Student: The target is a helicase from an unclassified Alistipes.

Target sequence, possibly a single domain: MTAKREETGTAYLRVETTIYKRVQQPLSSGRSIETLLAWNVETLRQDFGKDYLARIPKYDGFCTVPDHTNYLREIHGFLNRYEPIPFQPAEGDFPHIRGFLSHIFGEQVEIGYDYLQLLYLRPLQRLPVLLLVSSERSPVLIEAAETRYWVRRIPPLTHDDQQLLARMQTEIPGLLFFLQQRTLSTREESKTARIYTVTRKLLDELLNDVSGL

Starting binder: MDDDLYELAVEFFPPLFPNVEIVFFDTDDGFFFLVFYPYDDDDDDDFDDFFEDFERRLRRRRKR

Predicted structure:
């Protein structure tokens, strides 16, 4: 097994039977991600010769493994298409994020943190679809039998801090550290059943409230 | 005002939780829905089916 000499120094690779070129694709946020463009093998042979083609990295296929805390680019010969989160957990307070999440989740904020914690630490665990609705009089589109939904009515956000997003973004490492350290609002051994049970109860309460109108 | 909540959510959450699809539905009635759809191991067809069904429900509401 050879240590990767310089993945950035290898512009080309093969996955199954297709040659790809590594490129840096700019995102609207100003960041870039590595992406793969299908590439013509004959062009590569003409440019670099047969010996180069024999030496490019080769993979058995693609996979998508969304491990946020223990990310691996290659897994058992498969190239992981999932990009790592561009943040590292670090101790710190997150007062602006806390305020934002309290606004979204209200009295359910501990369940909100459970939801985010599971998205972060247990990315393969099934979670309910979260529906945020902008008005107290929004129609109920979800029937009682549809147990996969968590519906919340959200009051209008009133703020005068034009830098709120930027402040929250600086607090992300603190949030991630908190999510690593916190205990789910119920015991860990039942976390999947727990989150669905809690959200089902809250959905039933919401549907009963609307029905009582 | 409601645009501020949407703008914060779609800029803040996706880089942090790339395993959730975030979708905004703006209705002609002045409501909006912000949807967090978590990935599962099923293919993208489940999300496309959800998206089409949800839009269909919104259209039915407008006809009343």
């Amino acid at each position: 097994m050879t240590a990767k000499r310089e993945e950035t120094g290898t512009a080309y690779l093969r996955v199954e039977t297709t040659i790809y070129k590594r490129v840096q694709q700019p995102l609207s946020s100003g960041r870039s991600i590595e992406t793969l463009l299908a590439w013509n093998v004959e062009t590569l042979r003409q440019d670099f010769g047969k010996d180069y083609l024999a030496r490019i990295p080769k993979y058995d296929g693609f996979c998508t493994v969304p491990d946020h805390t223990n990310y691996l680019r290659e897994i058992h010969g498969f190239l992981n298409r999932y990009e790592p989160i561009p943040f590292q957990p670090a101790e710190g307070d997150f007062p602006h994020i806390r305020g934002f999440l309290s606004h979204i989740f209200g009295e359910q904020v501990e369940i909100g943190y459970d939801y985010l914690q599971l998205l972060y630490l247990r990315p393969l665990q099934r979670l309910p679809v979260l529906l945020l609705v902008s008005s107290e009089r929004s129609p109920v589109l979800i029937e009682a039998a549809e147990t996969r939904y968590w519906v919340r009515r959200i009051p209008p956000l009133t703020h005068d801090d034009q830098q709120l997003l930027a402040r929250m973004q600086t607090e992300i490492p603190g949030l991630l550290f908190f999510l690593q350290q916190r205990t789910l609002s119920t015991r860990e051994e039942s976390k999947t059943a727990r989150i669905y049970t809690v959200t089902r109860k809250l959905l039933d309460e919401l549907l009963n409230d609307v029905s009582g109108l | 005002m409601d645009d501020d909540l949407y703008e914060l959510a779609v800029e803040f959450f996706p880089p942090l939780f790339p395993n959730v699809e975030i979708v905004f539905f703006d209705t002609d009635d002045g409501f909006f829905f912000l949807v967090f759809y978590p990935y599962d191991d099923d293919d993208d067809d489940d999300f496309d089916d959800f998206f089409e069904d949800f839009e269909r429900r919104l259209r039915r509401r407008r006809k009343r």

All structures and binding effects here are predicted, not measured.

What does P15→I + D40→Y do to the binder?

Tutor: It is predicted to weaken binding. In the first helix, I15 keeps proline's contact with target F87 and adds Q169, while loop residue Y40 rests against target R126, which aspartate only grazes. However, binder F36 loses target L132, and F32 loses a hydrogen bond to target S134. Those losses may outweigh the added packing.

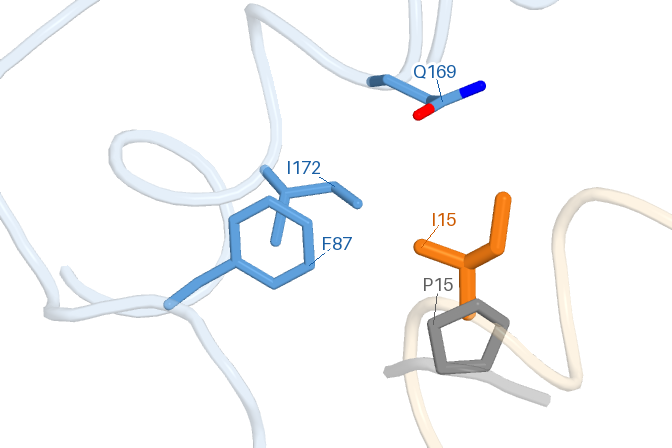
P15→I is shown near target F87, Q169 and I172, with the old side chain gray, the new one orange and target residues blue. Dashes in these pictures mark polar contacts in a single prediction; the text goes by what most predictions agree on, which may be fewer bonds.

Student: What about F17→K + R61→G?

Tutor: The modelled interface deteriorates sharply, leaving no reliable pose. In the parent sequence, loop residue F17 lies against target L116, L119 and Y120, and R61 in the second helix meets target P139. Lysine probably suits that hydrophobic patch poorly, though glycine could also destabilize the helix.

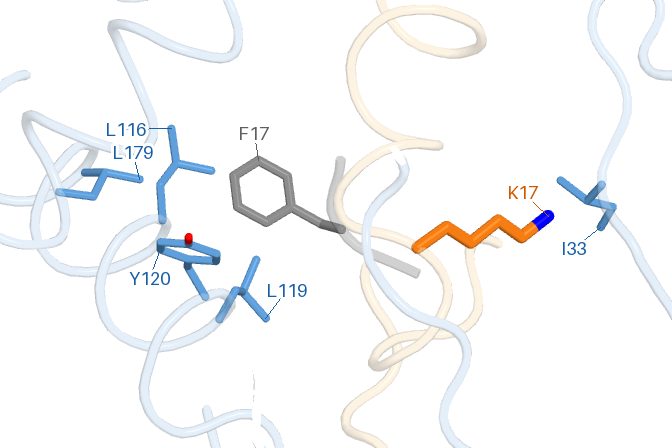
F17→K is shown beside target L116, L119 and Y120.

Student: And F12→M + F36→E?

Tutor: This is computed to be highly unfavorable, and the binder's placement becomes uncertain. Helical F12 normally contacts target I97, M168 and I172, while F36, on the second strand, covers target L130 and L132. A carboxylate among leucines is a likely cost, but methionine may contribute.

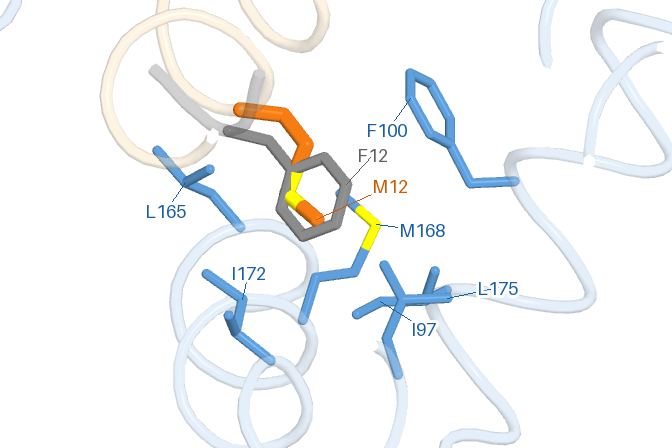
F12→M is shown among target I97, F100, M168 and I172.

Student: How does E11→Y + L34→M fare?

Tutor: The modelled interaction gets weaker. Y11 keeps glutamate's contact with target L165. On the strand, M34 loses leucine's packing and backbone hydrogen bond with target L132, and the binder shifts. Disturbed strand pairing is a plausible cause.

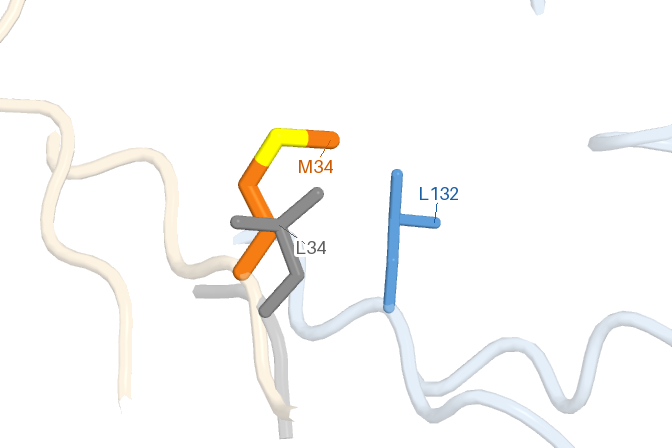
L34→M is shown next to target L132.

Student: What happens with E11→L + F13→Y?

Tutor: Binding is predicted to weaken greatly, and no dependable pose emerges. F13, in the first helix, normally sits among target F100, L101, I104 and L116. Tyrosine may bury a hydroxyl there without a partner, although its effect cannot be separated from that of L11.

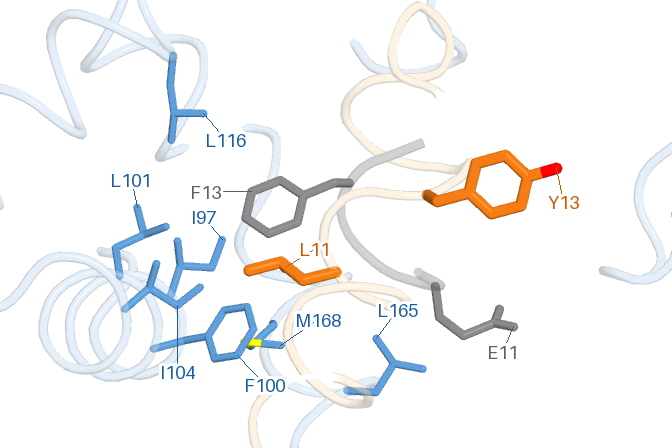
E11→L + F13→Y is laid onto the earlier pose, near target F100, L101, I104, L116 and L165.

Student: And Y6→F + F47→V?

Tutor: The modelled interface improves, and this variant becomes the parent sequence. Y6, in the first helix, has no stable target contact, whereas F6 settles against target L132, V133, S134 and I154. Binder D2 also reaches target S134. Removing the hydroxyl probably lets the ring enter a largely nonpolar site. Position 47 makes no lasting target contact either way, though an indirect effect is possible.

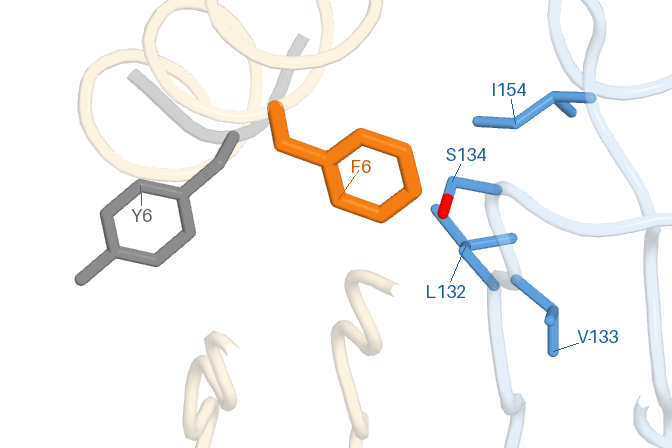
Y6→F is shown with target L132, V133, S134 and I154.

Student: What does A9→I + P15→I do?

Tutor: It is computed to be strongly unfavorable. A9 only grazes target F100, while I9 presses against target F100, I104 and L132, and I15 engages target R31, F87 and Q169. But the binder shifts, and F6 loses target L132 and V133. The added bulk may wedge the first helix out of place.

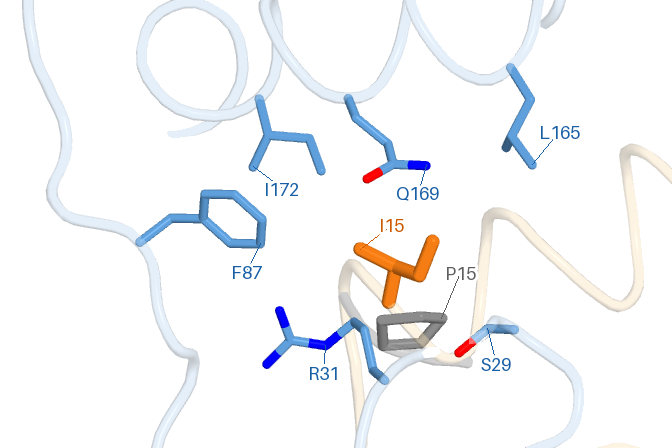
P15→I is shown near target R31, F87 and Q169.

Student: How about M1→L + F36→M?

Tutor: The modelled interaction gets much weaker. Position 1 stays at the fringe of the interface. M36 keeps the backbone hydrogen bond to target L130 but loses the ring's packing against target L130 and L132, and binder F32 loosens from target S134. Hydrophobicity alone seems insufficient at 36.

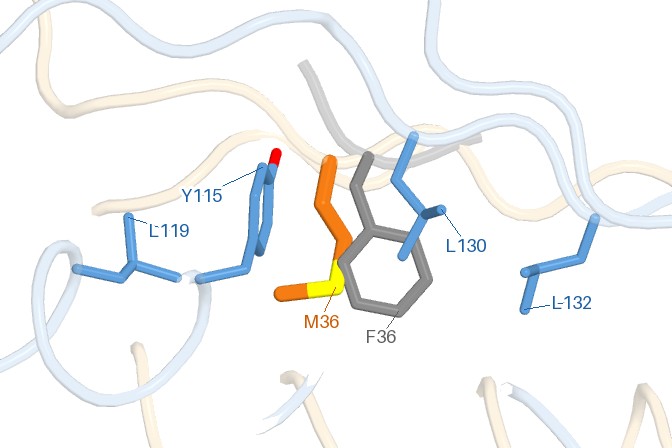
F36→M is shown among target Y115, L119, L130 and L132.

Student: And F32→M + Y39→N?

Tutor: This is predicted to weaken binding. Strand residue M32 retains its hydrogen bonds to target S134 but loses the ring's packing there, and loop residue N39 gives up target L124. Binder F33, F50 and F54 also lose contacts, so the cost may be spread out.

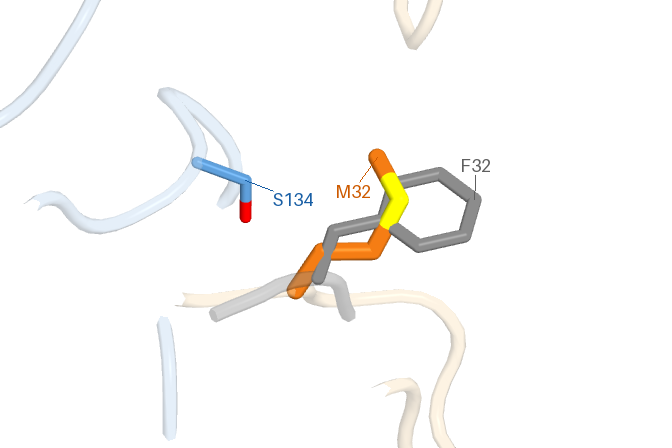
F32→M is shown beside target S134.

Student: What comes of P18→K + L34→Y?

Tutor: The modelled interface deteriorates badly. In the loop, K18 trades target E83 and I85 for Y82, and neighboring N19 loses its hydrogen bond to target E83. Y34 still touches target L132, but backbone pairing disappears at both binder 34 and 32. The larger ring may pry the strands apart.

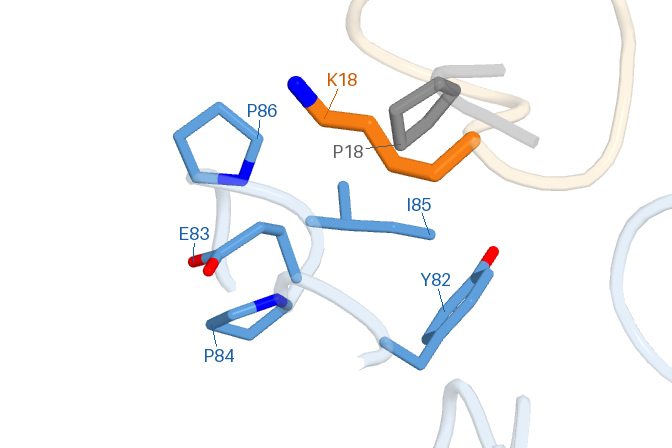
P18→K is shown with target Y82, E83 and I85.

Student: And P15→A + D41→E?

Tutor: Predicted binding is essentially unchanged, so the parent sequence stays. Alanine, like proline, only skims target P86 and F87. Loop residue E41 gains target L124, while binder D40 loses its salt bridge to target R126, possibly an even trade.

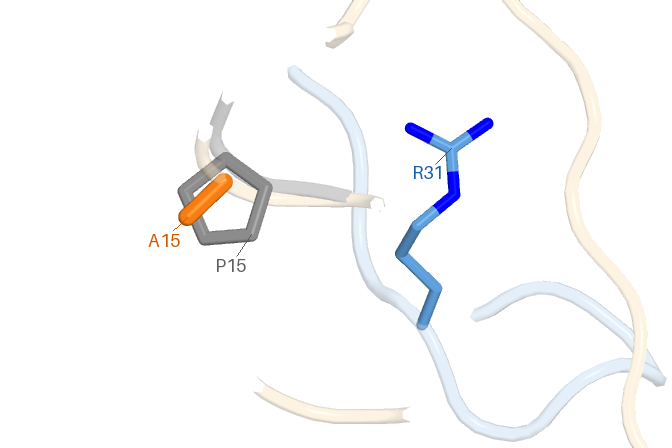
P15→A is shown near target R31.

Student: What about P14→R + F33→Y?

Tutor: The pair is predicted to strengthen binding, and both edits join the parent sequence. On the strand, Y33 preserves the ring's contacts with target L131, V133 and L141 and adds a hydrogen bond to the backbone of target P139. That bond plausibly helps. Position 14 has no persistent target contact, but replacing proline could steady the first helix.

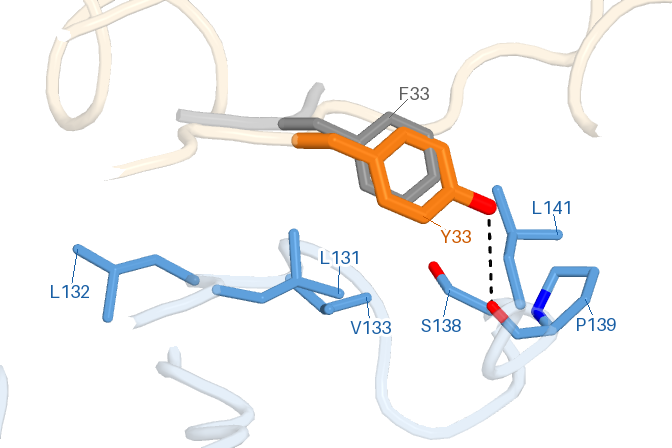
F33→Y is shown with target L131, V133, P139 and L141.

Student: How does F6→N + R57→N fare?

Tutor: It is computed to be very unfavorable. Small, polar N6 abandons the ring's site and merely brushes target S134. In the second helix, N57 touches target L141 but lacks arginine's hydrogen bond to that backbone and its salt bridge with target E146. Either loss could matter.

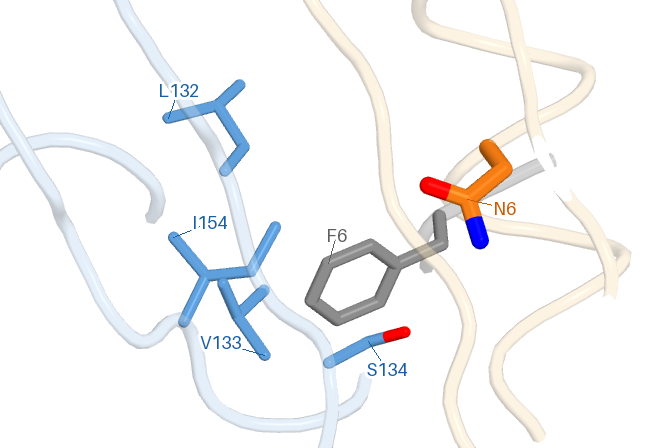
F6→N is shown beside target L132, V133, S134 and I154.

Student: And F36→I + P38→A?

Tutor: The modelled interaction gets far weaker. I36 keeps target L130 and adds a backbone hydrogen bond to target Y115, yet loses target L132. In the adjoining loop, A38 gives up proline's seat on target L127, P128 and V129. Both smaller side chains probably leave this surface poorly covered.

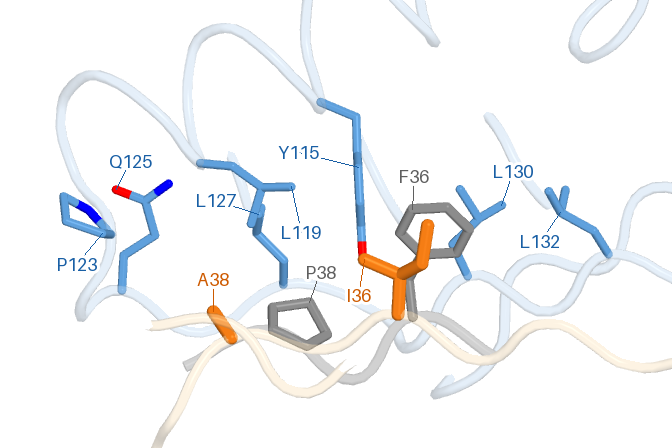
F36→I + P38→A is shown near target Y115, L127, L130 and L132.

Student: What does F32→Y + Y33→E do?

Tutor: The modelled interface deteriorates. Y32 holds target S134 as phenylalanine does. E33 still touches target L131 and V133 but loses the hydrogen bond to target P139, and binder positions 33, 54 and 58 all lose target L141. This suggests the ring at 33 organizes a hydrophobic cluster.

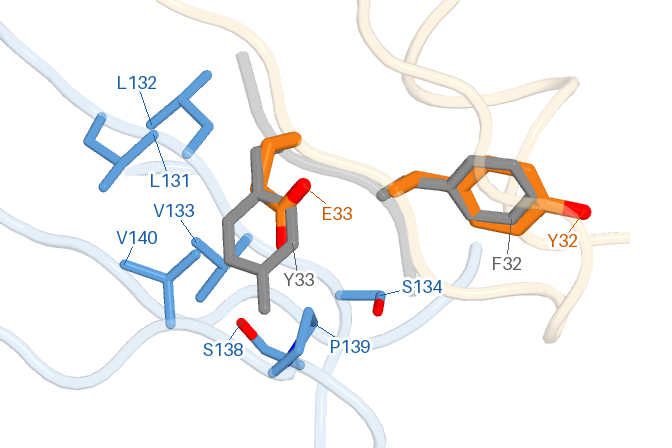
F32→Y + Y33→E is shown with target L131, V133, S134 and P139.

Student: How about L8→I + Y39→H?

Tutor: It is computed to be roughly neutral and is not carried forward. In the first helix, I8 meets target F100, L164, L165 and M168, just as leucine does. H39 has a looser hold than tyrosine on target L124, perhaps offset by binder D40 regaining its salt bridge with target R126.

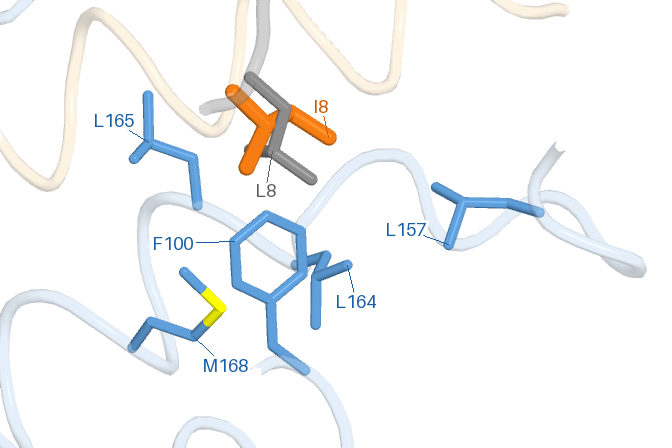
L8→I is shown among target F100, L164, L165 and M168.

Student: And F17→D + F50→L?

Tutor: Binding is predicted to weaken severely. D17 loses target L116 and Y120 and scarcely reaches L119. As with lysine, charge seems ill suited to this patch. In the second helix, L50 keeps target V129 but exchanges Y149 for R148, which may add to the cost.

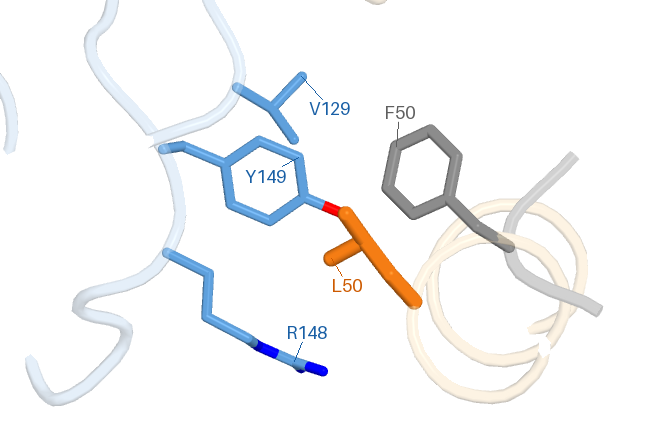
F50→L is shown beside target V129, R148 and Y149.

Student: Which design is best overall?

Tutor: The predictions favor the one carrying Y6→F + P14→R + F33→Y + F47→V, whose interface is modelled with confidence.

Final binder: MDDDLFELAVEFFRPLFPNVEIVFFDTDDGFFYLVFYPYDDDDDDDVDDFFEDFERRLRRRRKR

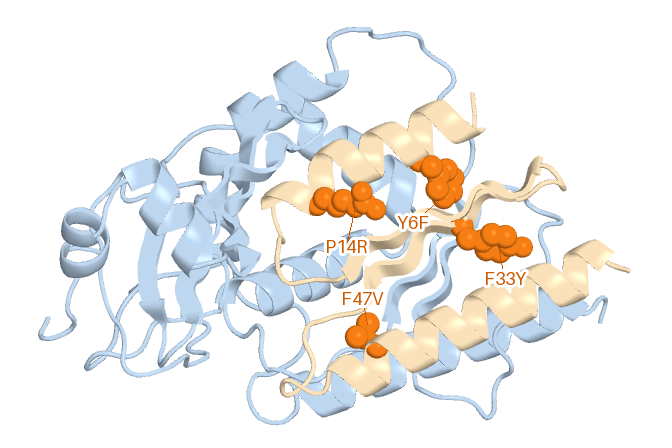
The final complex is shown with the target pale blue, the binder pale orange and side chains that differ from the start as orange spheres.

Student: So what does this target want from a binder?

Tutor: Every variant pairs two edits, so individual preferences are inferences. The predictions favor a binder strand whose backbone at 32, 34 and 36 pairs with target S134, L132 and L130, carrying an aromatic ring at 32, tyrosine at 33, leucine at 34 and phenylalanine at 36, with proline at 38. They also favor phenylalanines at binder 6, 12, 13 and 17 against hydrophobic patches, leucine or isoleucine at 8, and a second helix offering F50 to target Y149 and R57 to target E146.

They disfavor charge at binder 17, 33 or 36, extra bulk at 9 or 34, isoleucine at 15, and hydroxyls without partners at 6 or 13. New contacts are not expected to help when they displace the strand pairing or the aromatic packing around it.